Nanobody design against a viral A-type inclusion protein

The target is the viral A-type inclusion protein from Phaeodactylibacter sp., possibly a single domain of it.

Target sequence: MQTRMLTLSLALMLLAAACSNGGQSSQAEEEKFTTEQQTAQQAAFQKMMAVHDVAMEKIIEMNRLARSLKPYLDSLDDKRQLEEVNLAITRLETADEAMMQWMANSPKLGKLRDTLQHEQIIALLENEEKNIDKIGEEMTSSLENGKAVLANIQEPQKEN

Starting nanobody, numbered sequentially along the chain: EVQLVESGGGLVQAGGSLRLSCAASGFTLSDAVSYWYRQAPGKEREWVAAINYRGRTFYADSVKGRFTISRDNSKNTVYLQMNSLKPEDTAVYYCNVLDSTRGDKGEEYWGQGTQVTVSS

Co-folded model of the target and the binder:
Amino acid sequence: MQTRMLTLSLALMLLAAACSNGGQSSQAEEEKFTTEQQTAQQAAFQKMMAVHDVAMEKIIEMNRLARSLKPYLDSLDDKRQLEEVNLAITRLETADEAMMQWMANSPKLGKLRDTLQHEQIIALLENEEKNIDKIGEEMTSSLENGKAVLANIQEPQKEN
Amino acid sequence: EVQLVESGGGLVQAGGSLRLSCAASGFTLSDAVSYWYRQAPGKEREWVAAINYRGRTFYADSVKGRFTISRDNSKNTVYLQMNSLKPEDTAVYYCNVLDSTRGDKGEEYWGQGTQVTVSS
């Protein structure tokens, strides 16, 4: 008798706490998404943001490299080297600015949940992950190219 | 010693304006990328605005047209002019600077934050 009443009391307290916190926090909102759907949405968002965060680690090095290359625009005489240096700088700066533009328009999960259905949210987040992945790939590629260009102009060149 | 010191926060009514300052010492802002972030209690940090080493500016959609980031190189200071403030702009605002001139990989600096509170 007491053991059953204690179990009922714990279950009632858990149900009351869940109702108080989850479903009735001052607004009459219906649950738009299941727990499984919310979890999938959060996972897709976190995956997109992980790609972004890894790519952001390159910003400092990209800025340094572009700055290191710029003086050579004024000191090199070789047309081919000037074109390579100018392209390397342009790629670094364009990739940096593309990252900033992506951040300006990046999805906010709360706002998506207010305006879209589950499948639309997942599709949008997966598409933006692809977009940020392309930006990150160009950041990496521009960095590798700029390093190679810098190394080539800093070493003595041999004539054939 | 490197420091970033934010100032200019406070309490303001909705529709009002504030100007935040981020003064740098120990390094030069003109060669760095500067950011403003904000964080409301219980929420994740949100990027707000950036100014790169070329002076190009970028804004989160939520603040575009209302906020303006700028840099005064002679004062080694980055500003955030905030107009048409809304209650949802209430947060601690942080200055973040990526300085590419120090160390092998450069350095990242954060200020202590300044509170902005917008009353409805």

All structures and effects on binding described here are inferred by computation, not observed in experiments.

The first variant changes L to I at position 98 in the binder's CDR3, where the leucine rests against target I59 and I60. It is expected to be a much weaker binder than the starting design, which remains the baseline. No reliable pose emerges. Isoleucine is just as hydrophobic but branches nearer the backbone, so the likely problem is shape.

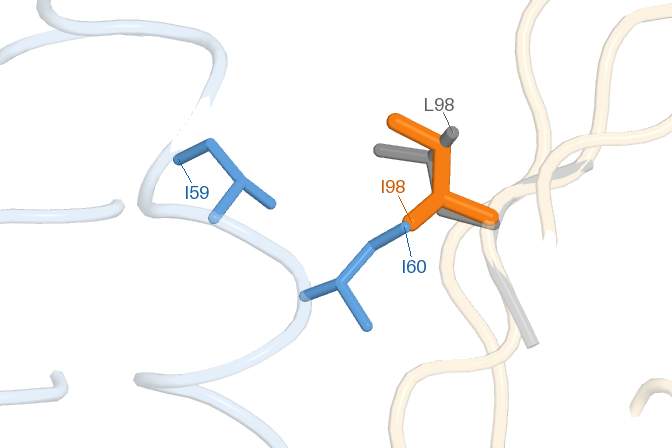
L to I at position 98, overlaid on the baseline pose near target I59 and I60, with the old side chain gray, the new one orange and target residues blue. In every panel, a dashed line is a polar contact in that particular model; the text follows the consensus of the predictions, so the two can differ.

Two CDR2 mutations follow: Y to F at position 53 and F to Y at position 58. Binder Y53 contacts target N63 and hydrogen-bonds to E93, while binder F58 lies against target E97 and M100. The pair is computed to be about neutral and is not kept. F53 touches target N63 and A66 but cannot bond to E93, whereas Y58 keeps its packing and adds a hydrogen bond to E97. Binder R54 also loses its salt bridge to E97. The gains and losses may cancel.

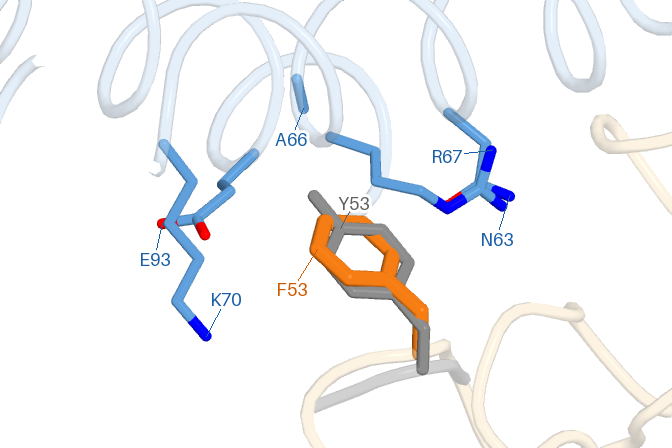
Y to F at position 53, with target N63, A66, R67, K70 and E93.

The next variant combines F to L at position 58 with G to D at position 106. The phenylalanine sits on target E97 and M100, and the CDR3 glycine only grazes target I60 and R64. This combination is computed to be strongly unfavorable and is dropped. The model cannot place it with confidence. Losing the flat ring could loosen the packing, and replacing glycine could strain the loop, but the effects cannot be separated.

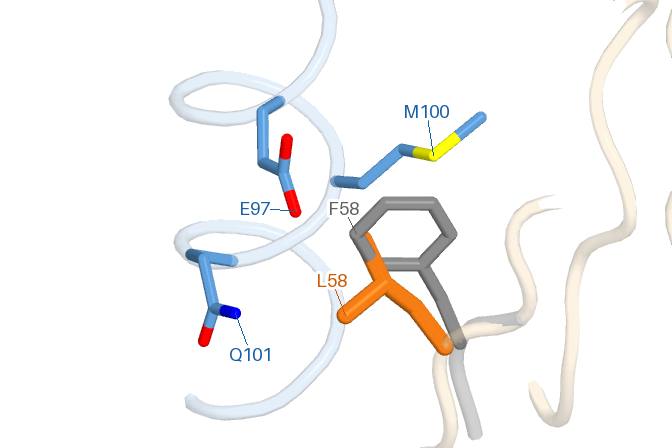
F to L at position 58, with target E97, M100 and Q101.

In CDR2, R to K at position 56 is paired with Y to W at position 59. The arginine forms a salt bridge with target E97, and the tyrosine makes only marginal contact with target A104. The result is expected to be a stronger binder and becomes the baseline. K56 preserves the salt bridge and W59 stays peripheral, so the contacts neither explain the gain nor show which mutation supplies it.

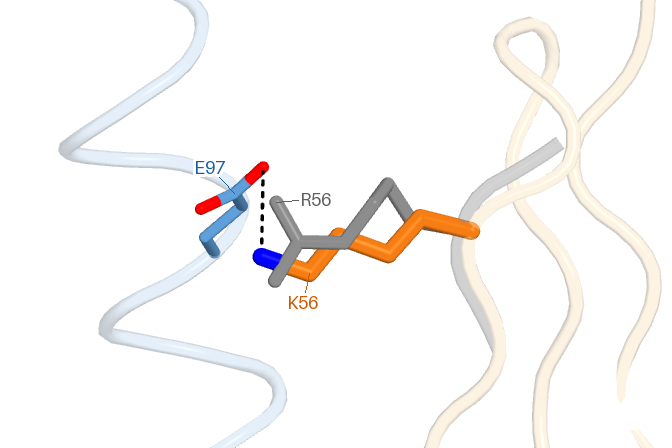
R to K at position 56, with target E97.

Another variant makes D to T at position 31, in CDR1, and Y to R at position 53. Binder D31 forms a salt bridge with target R67, and binder Y53 lies against target N63 and R67 while hydrogen-bonding to E93. A much weaker binder is expected, and both mutations are discarded. There is no dependable pose to inspect, but removing a negative charge and adding a positive one beside R67 plausibly makes that region repulsive.

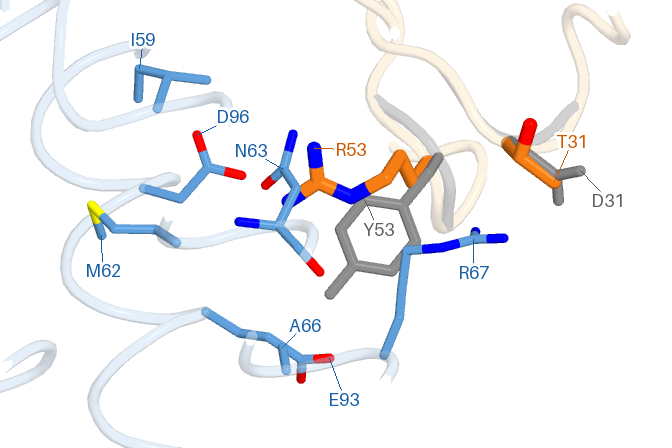
Y to R at position 53 and D to T at position 31, overlaid on the baseline pose near target N63, R67 and E93.

Y to W at position 35 comes with F to I at position 58. Both original binder rings contact target M100, and F58 also meets E97. The change is computed to be highly unfavorable, leaving the baseline in place. Its pose is unresolved. Tryptophan may be too bulky, and this is again a variant without a ring at position 58, though neither mutation is tested alone.

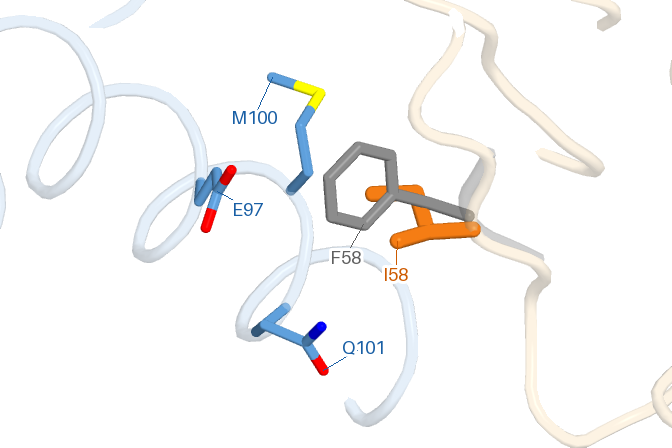
F to I at position 58, overlaid on the baseline pose near target E97, M100 and Q101.

A single CDR1 mutation, V to A at position 33, shortens a side chain that only brushes target N63. It is computed to be favorable and joins the baseline. Alanine touches N63 just as lightly, so no new contact accounts for the improvement. A smaller residue may let the surrounding loops settle more easily.

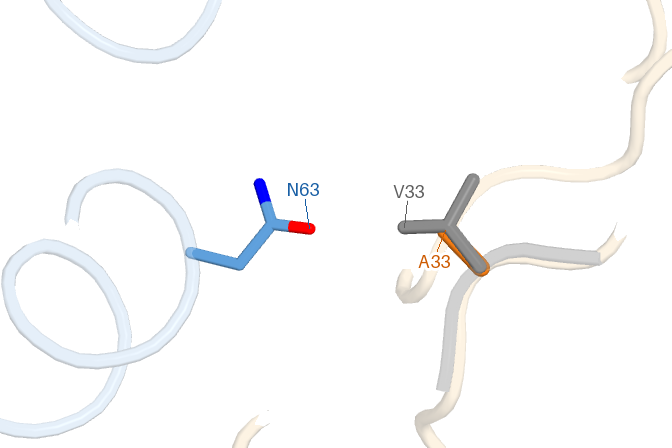
V to A at position 33 beside target N63, with the earlier binder overlaid on the new pose.

L to Y at position 98 replaces the leucine lying on target I59 and I60. This variant is expected to be a far weaker binder and is set aside. The tyrosine contacts target M56 and I60, and the pose moves. Binder Y53 gains contact with target R67, but binder D61 loses its backbone hydrogen bond to target A104, and binder S100 loses its bond to R67. The larger ring probably forces this rearrangement.

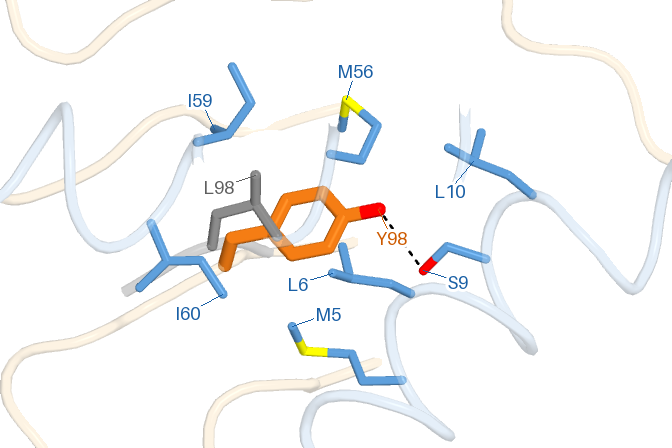
L to Y at position 98, with target residues including M56, I59 and I60.

The next pair is D to S at position 31 and S to R at position 100. In this baseline, binder D31 hydrogen-bonds to target R67 through backbone. Binder S100, in CDR3, nestles against target I60, N63 and R64 and hydrogen-bonds to R64 and R67. The mutations are computed to be very unfavorable and are not retained. No convincing pose is found. A long, positive side chain probably suits this close site between arginines poorly, although losing the aspartate may also matter.

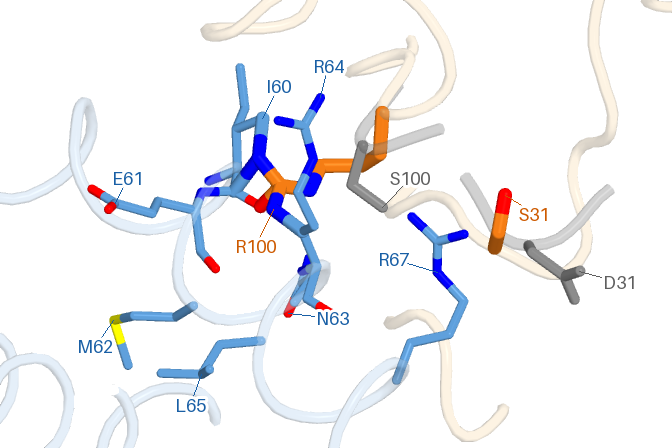
S to R at position 100 and D to S at position 31, with target residues including I60, N63, R64 and R67.

Further along CDR3, R to A at position 102 accompanies D to Q at position 104. The arginine has little contact with target R64, while the aspartate makes a backbone hydrogen bond to it. Predicted binding is essentially unchanged, so the baseline stands. Both new residues only skim R64. Either these side chains matter little, or removing a positive charge offsets the lost bond.

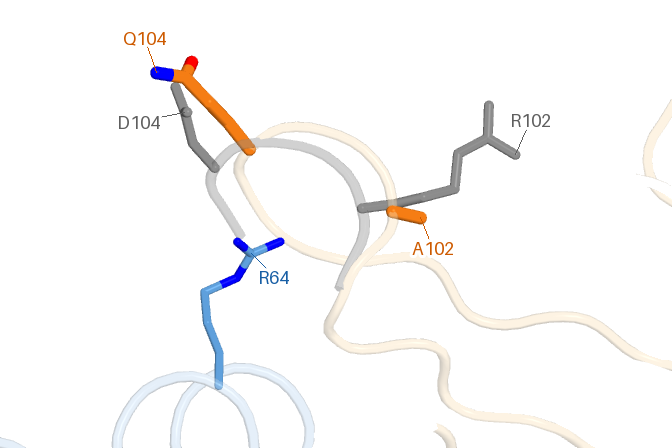
D to Q at position 104 and R to A at position 102, with target R64.

L to V at position 98 again alters the residue that meets target I59 and I60. On its own, it is computed to be strongly unfavorable, and leucine stays. Valine reaches I60 but no longer I59. With isoleucine and tyrosine also faring badly, the site appears to need leucine's particular reach and branching.

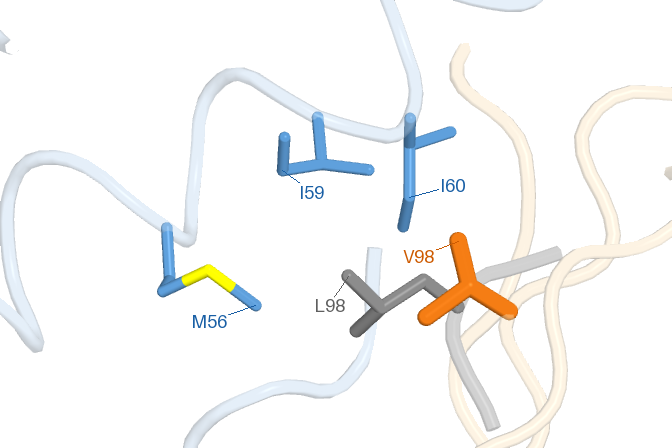
L to V at position 98, with target M56, I59 and I60.

Y to I at position 35 is combined with W to Y at position 59, which restores the starting residue there. Binder Y35 lies on target M56 and M100, and binder W59 scarcely reaches target A104. This variant is expected to be a stronger binder, and both mutations carry forward. I35 only grazes M56, and Y59 remains peripheral. Binder S30 gains a backbone hydrogen bond to target R67 and binder N52 bonds to target D96, while binder D61 loses its bond to A104. Less bulk may let CDR1 and CDR2 seat better, but neither mutation can be credited alone.

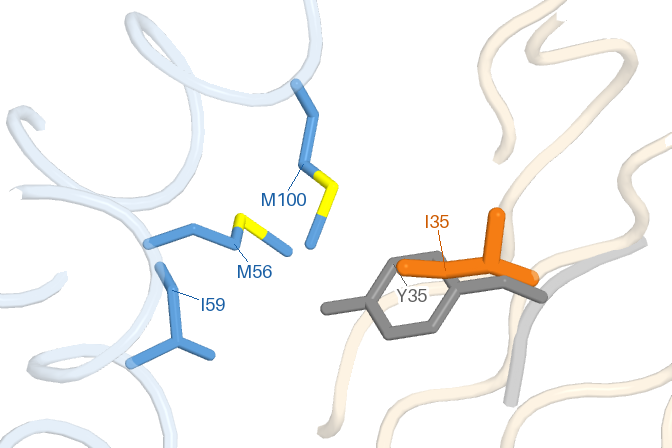
Y to I at position 35, with target M56, I59 and M100.

R to L at position 54 is tested with G to R at position 103. Binder R54 forms salt bridges with target E93 and E97, and binder G103 has a backbone hydrogen bond to target R64. The computed effect is roughly neutral, and neither is adopted. L54 still contacts E93 without the salt bridges, R103 hardly meets R64, and binder D104 loses its bond to R64. Binder Y53 gains contact with target R67. That may compensate in part, or the lost interactions may be exposed to water and worth little.

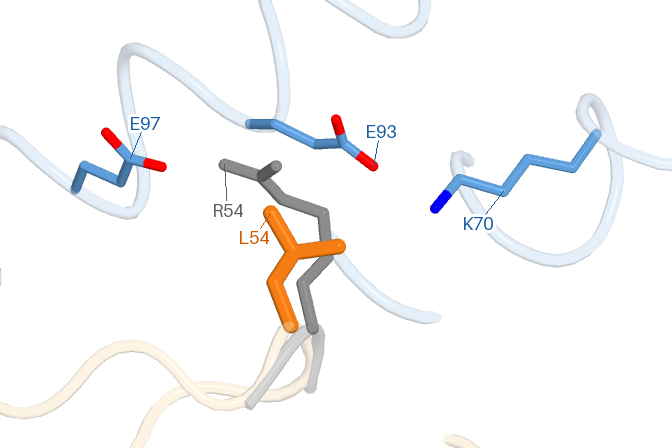
R to L at position 54, with target K70, E93 and E97.

Y to F at position 53 returns, now with K to G at position 56. The tyrosine contacts target N63 and hydrogen-bonds to E93, and the lysine pairs with target E97. A weaker binder is expected, so the baseline is unchanged. F53 lies against target I60 and N63, and G56 makes no lasting contact. Binder S30 and D31 lose their bonds to target R67, as does binder N52 to target D96. New links from binder R54 to D96 and binder S100 to N63 apparently do not make up for this. Because F53 was tolerated earlier, losing the lysine is a plausible cause, though that earlier variant also added a hydrogen bond to E97.

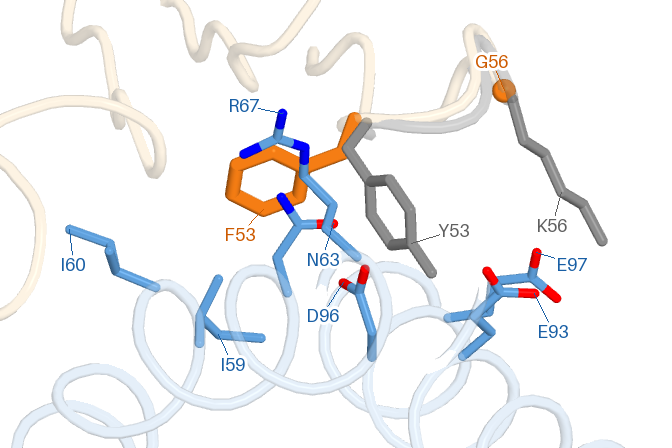
Y to F at position 53 and K to G at position 56, with target residues including I60, N63, E93 and E97.

Y to R at position 53 is paired with R to N at position 54. Both original residues engage target E93, with the tyrosine also contacting N63 and the arginine also pairing with E97. The variant is computed to be highly unfavorable and is dropped. R53 keeps contact with N63 but sits close to the positive target K70, and N54 trades the salt bridges for hydrogen bonds to K70 and E93. A backbone bond to target R67 is lost by binder S30 and gained by binder S100. Repulsion at position 53 is the likelier cause, since an earlier variant tolerated losing R54.

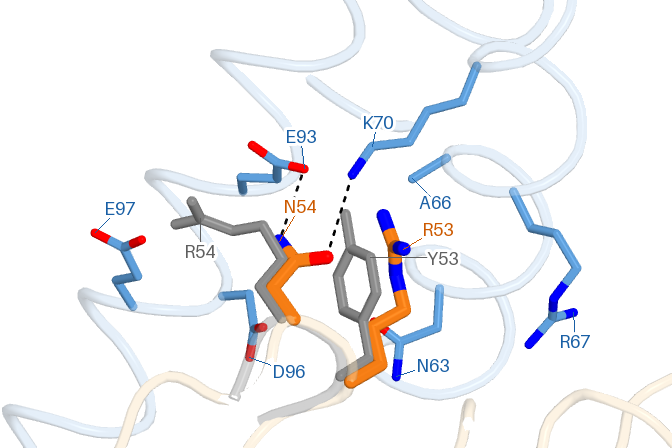
Y to R at position 53 and R to N at position 54, with target residues including N63, K70, E93 and E97.

The best design carries V to A at position 33, Y to I at position 35 and R to K at position 56. It is expected to be a much stronger binder than the start, and its interface is modelled with confidence.

Final sequence: EVQLVESGGGLVQAGGSLRLSCAASGFTLSDAASIWYRQAPGKEREWVAAINYRGKTFYADSVKGRFTISRDNSKNTVYLQMNSLKPEDTAVYYCNVLDSTRGDKGEEYWGQGTQVTVSS

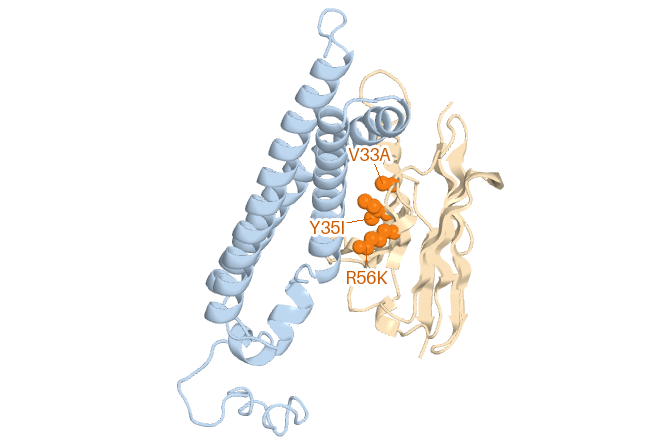
The final complex, with the target pale blue, the binder pale orange and side chains that differ from the start as orange spheres.

The predictions favor a binder that fits the target's helical hydrophobic surface closely and meets the polar residues around it. The clearest preference is for leucine at binder position 98, against target I59 and I60. Evidence from paired mutations also favors an aromatic ring at position 58 over target E97 and M100, a positive residue at 56 for E97, and an uncharged ring at 53 beside target N63 and E93. Small, polar S100 and acidic D31 appear to suit the region around target R64 and R67. Binder W47, never varied, supplies framework packing on target M103 and A104.

Reduced bulk is favored at binder position 33 and probably at 35, while positions 54 and 102 to 104 appear more tolerant. The predictions argue against reshaping L98, putting an aliphatic residue at 58, or placing arginine at 53 or 100, near the target's positively charged R64, R67 and K70.